Designing an antibody Fv against a Mut7-C domain-containing protein

The target is a ubiquitin Mut7-C domain-containing protein from Desulfosarcina ovata, possibly just one domain of it.

Target sequence: MKIRVRLYGTLGNDIPDHDRRTGKRVALPDGSKVSDLIAHLSIPPGKIGIITVDGNLAKAFDTLFEGNYVCMYHPIAGG

Starting Fv: VH: EVQLVESGGVLVKPGGSLKLSCAASGFNLDNYFISWVRQTPEKRLEWVATIVVGVDFIYYTDDVKGRFTVSRDNARNNLFLQMSHLRSEDTGIYYCSRIDFTFRTAFWGRGTTLTVSS VL: DIQMTQSPTSLSVSVGETVTITCRISENDYADVAWYQQKEGKSPQLLVYAVDELADGVPSRFSGSGSGTQYSLKINSLQSEDFGNYYCQHLEELPWTFGGGTKVEIK

Folding the sequences together gives this model.
């Protein structure tokens, strides 16, 4: 399946082919979860504060589907 | 229909404390960024804090960190801004605002006025 | 932190004129930028999101543009109801700072 991921702030700085405006297209096996996407991108889980799928708050265990738009936001609270 | 109603703004002396309320209706708080934004007497807009209710996420601007606390009342769909050690530069109109996670919509309440003066 | 430097701080213009307001970001080579209109005695209202997308119900005389470090709001053929304050905001990362504002007033 193919999805689009957009990484806000500095999350995308080290991700090959991530464009700040359009994100990155990612291919994953059918049935992949949000946690599988994070692992595929090699983003340390502690660097991600909030994850959304198609505009809705998402959790690591949520299943992804063809055409999903995934956004990830920096953890910003130091407390 | 979507509504955000702020309340609790009054005149407070420097060093005082105050709790502002934001009553939300017509939407699920869990699926949005909810922010407190203040407008100074000079008409500048200053972002104060953001909460994402569904994941225990709260972020404060450095200027208010340690003095202001955002909280919620789950039963009544209300958010609060608890303020302490108030300064004259905290004077302004305090808005709560809702921004969706894709940043395509923004909804603002009417604001509540806080004056910090001797 | 990303700062928004908004200019001009004020404009004195006549109905029918074209207005351009600019914001410049202090860091990064892109920011997700929104524009707001605030009329006297009212709260801010969203005009433009995602740099160049009009919010629902916003007249087509408004347009947003920009890339890199510079972003603009344009009002073609300004109408009497367009007088007020305008603000840019970036939404790339917290803190989501605003530009200093632009007061658009009748000449």
């Amino acid at each position: 399946m193919k999805i689009r991921v957009r990484l806000y702030g500095t999350l995308g700085n080290d991700i090959p082919d991530h464009d700040r405006r359009t994100g990155k297209r990612v291919a994953l096996p059918d049935g992949s979860k949000v946690s599988d996407l994070i692992a595929h991108l090699s983003i340390p889980p502690g660097k991600i504060g909030i994850i959304t799928v198609d505009g809705n708050l998402a959790k690591a265990f949520d299943t992804l589907f063809e055409g999903n738009y995934v956004c990830m936001y920096h953890p910003i609270a130091g407390g | 229909e979507v509504q955000l109603v702020e309340s609790g703004g009054v005149l407070v002396k420097p060093g005082g404390s105050l709790k502002l309320s934001c009553a939300a209706s017509g939407f699920n708080l869990d699926n949005y960024f909810i922010s407190w934004v203040r407008q100074t007497p000079e008409k500048r807009l200053e972002w104060v804090a953001t909460i994402v209710v569904g994941v225990d996420f709260i972020y404060y601007t450095d200027d208010v960190k340690g003095r202001f606390t955002v909280s919620r009342d789950n039963a009544r769909n209300n958010l609060f801004l608890q303020m302490s050690h108030l300064r004259s530069e905290d004077t302004g109109i305090y808005y709560c605002s809702r921004i969706d996670f894709t940043f395509r919509t923004a909804f603002w309440g009417r604001g509540t006025t806080l004056t910090v003066s001797s | 932190d990303i700062q928004m430097t908004q200019s001009p701080t004020s404009l004195s213009v006549s109905v029918g004129e074209t207005v351009t307001i600019t914001c410049r970001i202090s860091e990064n080579d892109y920011a997700d930028v929104a524009w707001y209109q605030q009329k006297e005695g009212k709260s801010p209202q969203l005009l433009v999101y995602a740099v160049d997308e009009l919010a629902d119900g916003v007249p087509s005389r408004f347009s947003g543009s920009g890339s890199g470090t510079q972003y603009s709001l344009k009002i073609n053929s300004l109408q009497s109801e367009d007088f007020g304050n305008y603000y840019c905001q970036h939404l790339e990362e917290l803190p989501w700072t605003f530009g200093g504002g632009t007061k658009v007033e009748i000449k």

The site spans strands bearing R6, I50, T52, Y69 and Y73, loops bearing Y8, G9, R20, R21, N56 and L57, and the helical residue I76. Numbering is sequential along each chain. Antibody residues are marked heavy-chain or light-chain, and unmarked residues are the target's. All structures and binding effects here are computed rather than measured. Each step is compared with the template, the best design so far.

Step 1. Problem: Heavy-chain V52 rests against I50 and L57, and heavy-chain G54 grazes L57. With V to F at position 52 and G to L at position 54, is binding tightened or loosened? Solution: Greatly loosened, by prediction, so the template stays. No reliable bound arrangement emerges, leaving the contacts unknown. The added bulk may crowd CDR-H2.

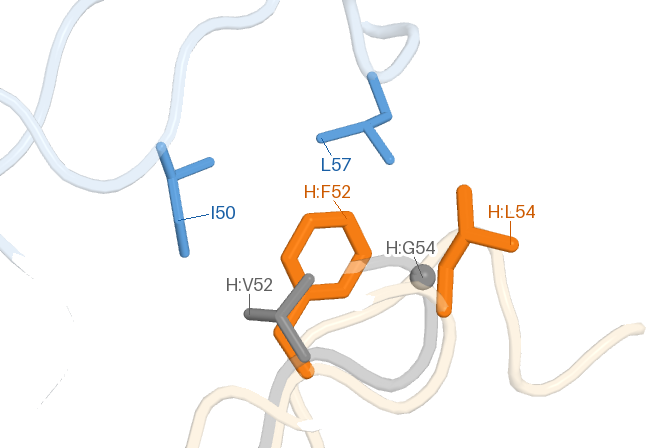
Heavy-chain V52F and G54L beside I50 and L57, with old side chains gray, new ones orange and target residues blue. These views use one predicted model apiece and draw its polar contacts as dashes; only those that persist from model to model count as bonds in the text.

Step 2. Problem: Heavy-chain V55 touches L57, and heavy-chain F57 touches I50 and I76. Verdict on V to I at position 55 with F to Y at position 57? Solution: Predicted to be detrimental, and neither is kept. The isoleucine meets I50 instead of L57. The tyrosine contacts G49, I50, P75 and I76 and hydrogen-bonds to the backbone of H74 and P75. These added contacts do not explain the decline.

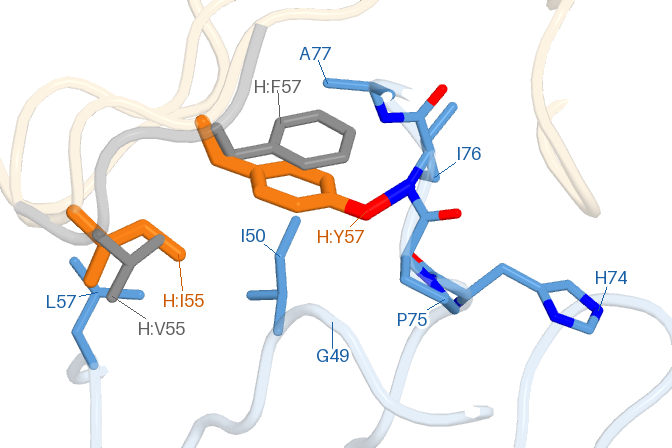
Heavy-chain V55I and F57Y near I50, L57, P75 and I76.

Step 3. Problem: Heavy-chain F57 lies against I50 and I76, while heavy-chain I99 has no consistent target contact. How do F to G at position 57 and I to T at position 99 alter recognition? Solution: Predicted recognition improves, and both enter the template. The glycine only brushes I76, and the threonine stays off the target. Heavy-chain N31 gains a hydrogen bond to N56 and heavy-chain V55 reaches I50, although light-chain D32 loses its salt bridge to R6. The loops may settle differently, but neither substitution can be credited alone.

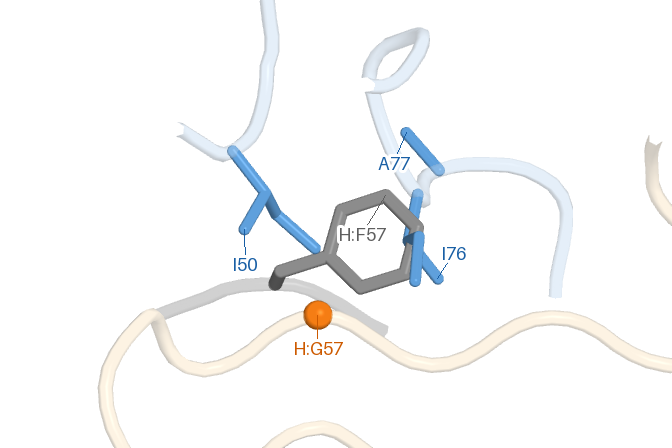
Heavy-chain F57G near I50, I76 and A77.

Step 4. Problem: Heavy-chain T102 sits against Y69. Tell me whether T to Q at position 102 affects binding. Solution: It seems to: predicted binding improves, and the glutamine is carried forward. It also touches Y69, while a backbone hydrogen bond from light-chain G66 to R21 disappears. A longer polar side chain may fit better here, though the contacts show no clear reason.

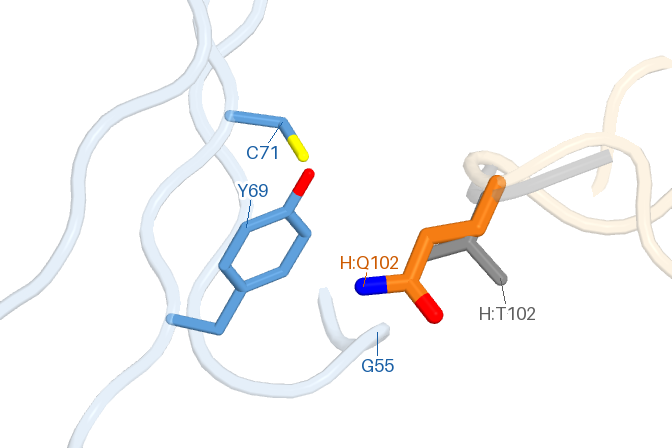
Heavy-chain T102Q near G55, Y69 and C71.

Step 5. Problem: Heavy-chain G57 skims I76. With G to F at position 57, is binding tightened or loosened? Solution: Loosened, the model suggests, so the glycine stays. The restored ring reaches I50, but heavy-chain F33 loses I76, heavy-chain V55 loses I50 and light-chain E93 loses G9. In this template, the ring may displace its neighbours.

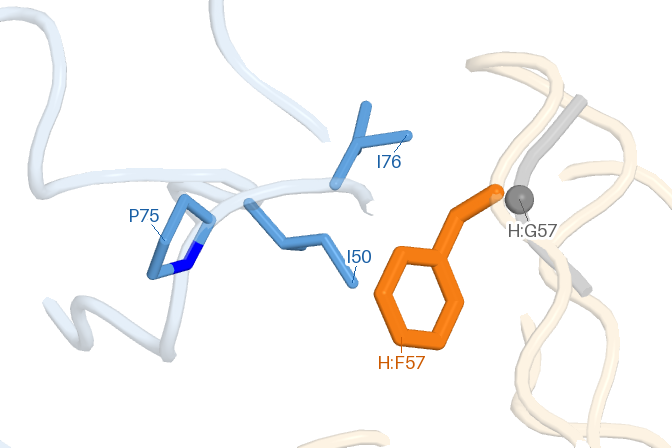
Heavy-chain G57F near I50, P75 and I76.

Step 6. Problem: Heavy-chain G57 is just within reach of I76, and light-chain Y30 leans on R20. Verdict on G to F at heavy-chain position 57 with Y to N at light-chain position 30? Solution: Strongly detrimental in the prediction, and both are dropped. The phenylalanine meets I50 and I76, but the asparagine hardly reaches R20 or R21. The decline exceeds that of step 5, suggesting that the tyrosine ring is a useful surface for the long arginine side chain.

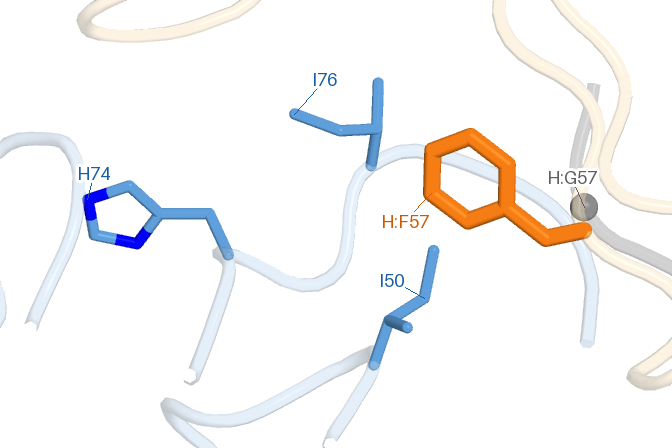
Heavy-chain G57F near I50, H74 and I76.

Step 7. Problem: Heavy-chain F103 nestles against Y8 and Y73. Light-chain E92 forms salt bridges with R6 and R20, touches Y8 and hydrogen-bonds to the G9 backbone. How do F to M at heavy-chain position 103 and E to N at light-chain position 92 alter recognition? Solution: Computed recognition worsens sharply, and the template stands. The methionine retains only Y8, and the asparagine only the backbone-to-backbone bond with G9. Lost aromatic contact and lost charge could both contribute.

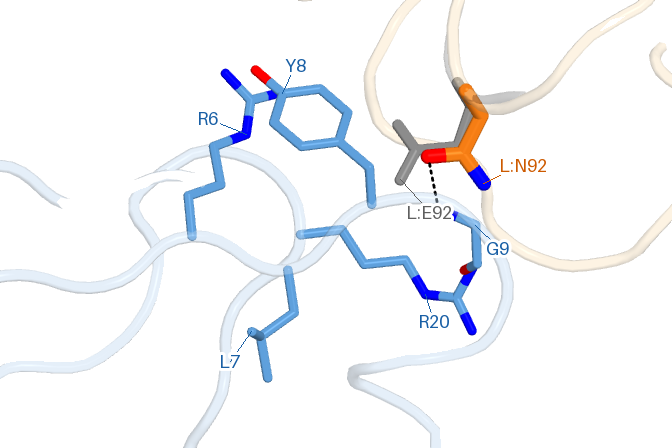
Light-chain E92N near R6, Y8, G9 and R20.

Step 8. Problem: Heavy-chain G57 grazes I76, and light-chain D32 lightly brushes R6 and Y8. Tell me whether G to F at heavy-chain position 57 with D to P at light-chain position 32 affects binding. Solution: It seems to: modelled binding improves, and both join the template. The phenylalanine lies against I50 and P75, while the proline remains marginal to R6 and Y8. Since phenylalanine alone fared worse in step 5, the proline appears to make the difference. Its contacts do not show why, but it may stiffen CDR-L1 in a useful shape.

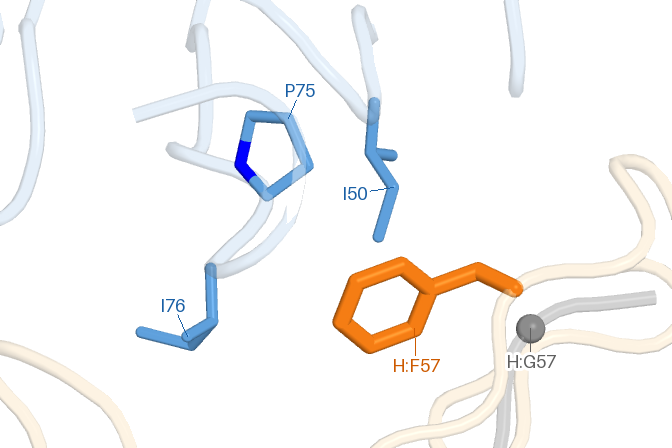
Heavy-chain G57F beside I50, P75 and I76.

Step 9. Problem: Light-chain E27 skims R20, and light-chain E92 pairs with R6 and R20. With E to Y at position 27 and E to L at position 92, is binding tightened or loosened? Solution: Much loosened, by prediction, so neither is retained. The tyrosine touches and hydrogen-bonds to R20, but the leucine keeps only the backbone bond to G9. The new contact probably cannot repay the lost salt bridges.

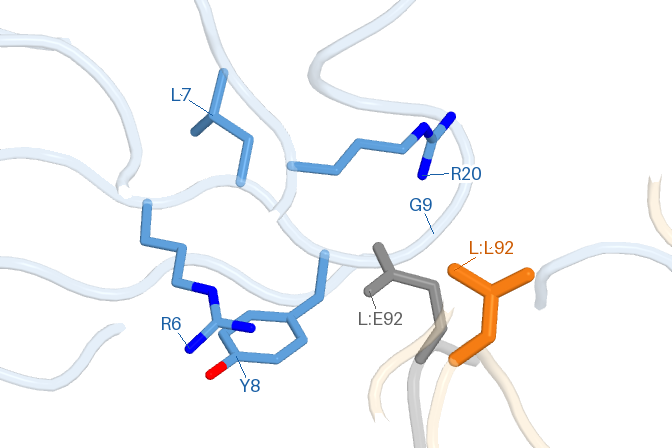
Light-chain E92L near R6, Y8, G9 and R20.

Step 10. Problem: Heavy-chain F57 contacts I50 and P75, while light-chain E92 bridges R6 and R20. Verdict on F to Y at heavy-chain position 57 with E to R at light-chain position 92? Solution: Expected to be highly detrimental, leaving the template unchanged. The tyrosine shifts to I76, and the arginine puts positive charge near R20, with no salt bridges or G9 bonds remaining. Repulsion is a likely contributor.

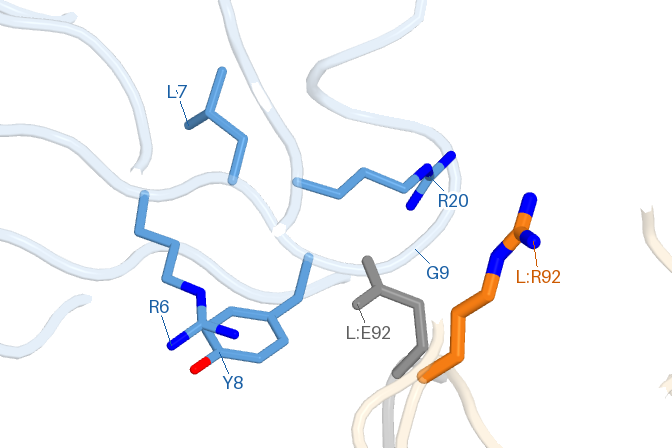
Light-chain E92R near R6, G9 and R20.

Step 11. Problem: Heavy-chain N31 hydrogen-bonds to N56 and the L57 backbone, and heavy-chain V55 rests on L57. How do N to L at position 31 and V to I at position 55 alter recognition? Solution: Predicted recognition worsens greatly, and both are discarded. The leucine touches L57, but its side chain cannot form hydrogen bonds. The isoleucine trades L57 for I50, as in step 2. Either change could account for the loss.

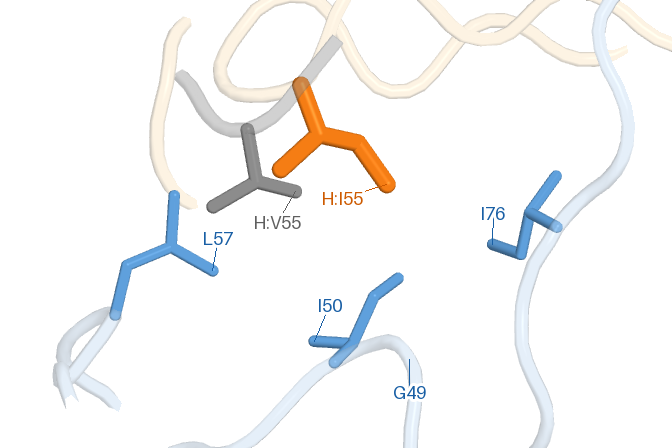
Heavy-chain V55I near I50 and L57.

Step 12. Problem: Heavy-chain F33 sits against I50 and Y73, and light-chain D29 forms a salt bridge with R20. Tell me whether F to L at heavy-chain position 33 with D to S at light-chain position 29 affects binding. Solution: It seems to: computed binding weakens substantially, so the template holds. The leucine scarcely reaches I50, and the serine has no lasting target contact. Both hydrophobic cover and charge pairing are lost, and each may matter.

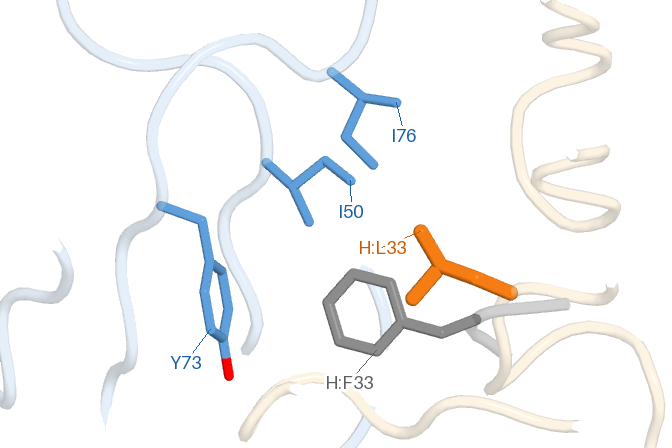
Heavy-chain F33L near I50, Y73 and I76.

Step 13. Problem: Light-chain E92 engages R6, Y8, G9 and R20, while light-chain L94 grazes I76. With E to R at position 92 and L to M at position 94, is binding tightened or loosened? Solution: Markedly loosened in the model, and neither goes forward. The methionine makes no regular contact. The arginine keeps the backbone bond to G9 but lies against the similarly charged R20, again suggesting an electrostatic penalty.

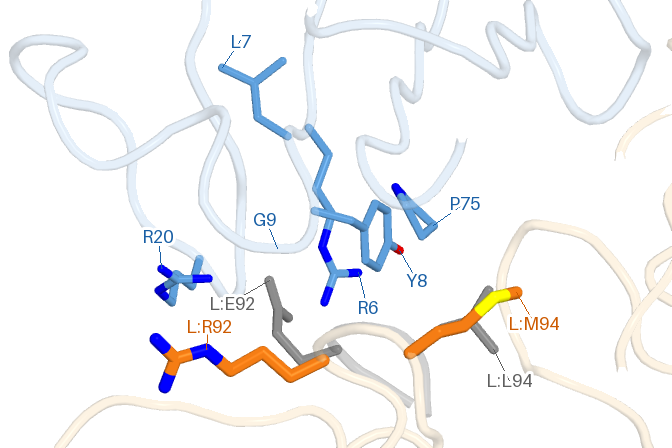
Light-chain E92R and L94M near R6, G9, R20 and P75.

Step 14. Problem: Heavy-chain G54 brushes L57, and light-chain E93 touches G9. Verdict on G to F at heavy-chain position 54 with E to N at light-chain position 93? Solution: Predicted to be detrimental, so the template remains. The asparagine still touches G9. The phenylalanine settles on L57, but heavy-chain V55 loses that contact and heavy-chain N31 loses both hydrogen bonds. As in step 1, bulk here may disturb nearby residues.

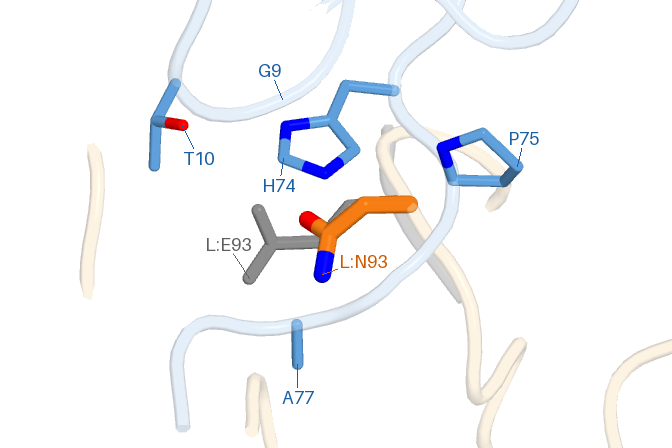
Light-chain E93N near G9, T10 and P75.

Step 15. Problem: Light-chain Y30 lies along R20 and R21, with a backbone hydrogen bond to R20, and light-chain E92 pairs with R6 and R20. How do Y to E at position 30 and E to S at position 92 alter recognition? Solution: Modelled recognition worsens considerably, and both are set aside. The new glutamate touches R20 without forming a salt bridge, and the serine only skims Y8 and G9. Negative charge apparently needs precise placement.

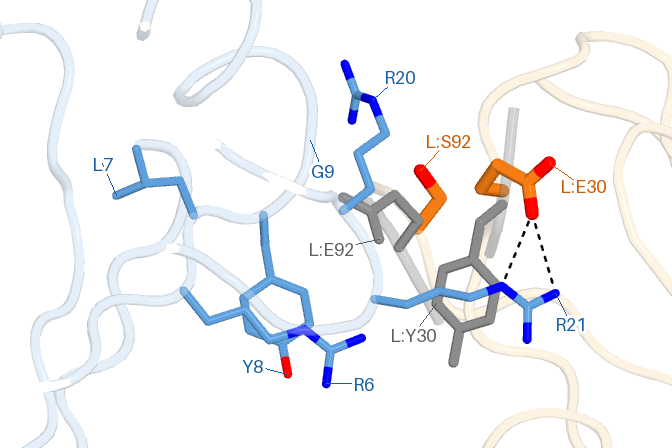
Light-chain Y30E and E92S near R6, G9, R20 and R21.

The best design is the template from step 8, predicted to bind far better than the start and with a confidently modelled interface. It carries heavy-chain I99T and T102Q and light-chain D32P, with heavy-chain F57 restored.

Final Fv: VH: EVQLVESGGVLVKPGGSLKLSCAASGFNLDNYFISWVRQTPEKRLEWVATIVVGVDFIYYTDDVKGRFTVSRDNARNNLFLQMSHLRSEDTGIYYCSRTDFQFRTAFWGRGTTLTVSS VL: DIQMTQSPTSLSVSVGETVTITCRISENDYAPVAWYQQKEGKSPQLLVYAVDELADGVPSRFSGSGSGTQYSLKINSLQSEDFGNYYCQHLEELPWTFGGGTKVEIK

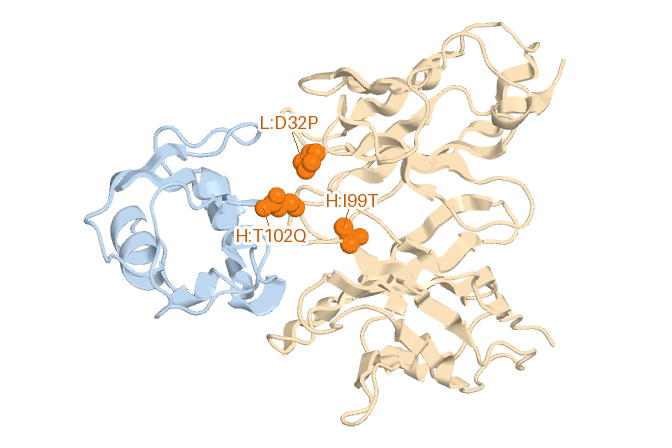
The final complex, with the target pale blue, the binder pale orange and side chains that differ from the start as orange spheres.

What does this target want? Most substitutions came in pairs, so individual roles are largely inferred. Around R6, R20 and R21, the predictions favor glutamate at light-chain 92, aspartate at light-chain 29 and an aromatic ring at light-chain 30. Every design that replaced light-chain E92 fared far worse. Over Y8, I50, L57 and Y73, they favor phenylalanines at heavy-chain 33 and 103 and compact valines at heavy-chain 52 and 55, alongside heavy-chain F101, which was never varied. Near N56 and Y69, they favor amide side chains at heavy-chain 31 and 102. Phenylalanine at heavy-chain 57 is favored when accompanied by proline at light-chain 32.

The predictions argue against neutral or positive residues at light-chain 92, extra bulk at heavy-chain 52, 54 and 55, and giving up the aromatic rings or hydrogen bonds that carry the interface.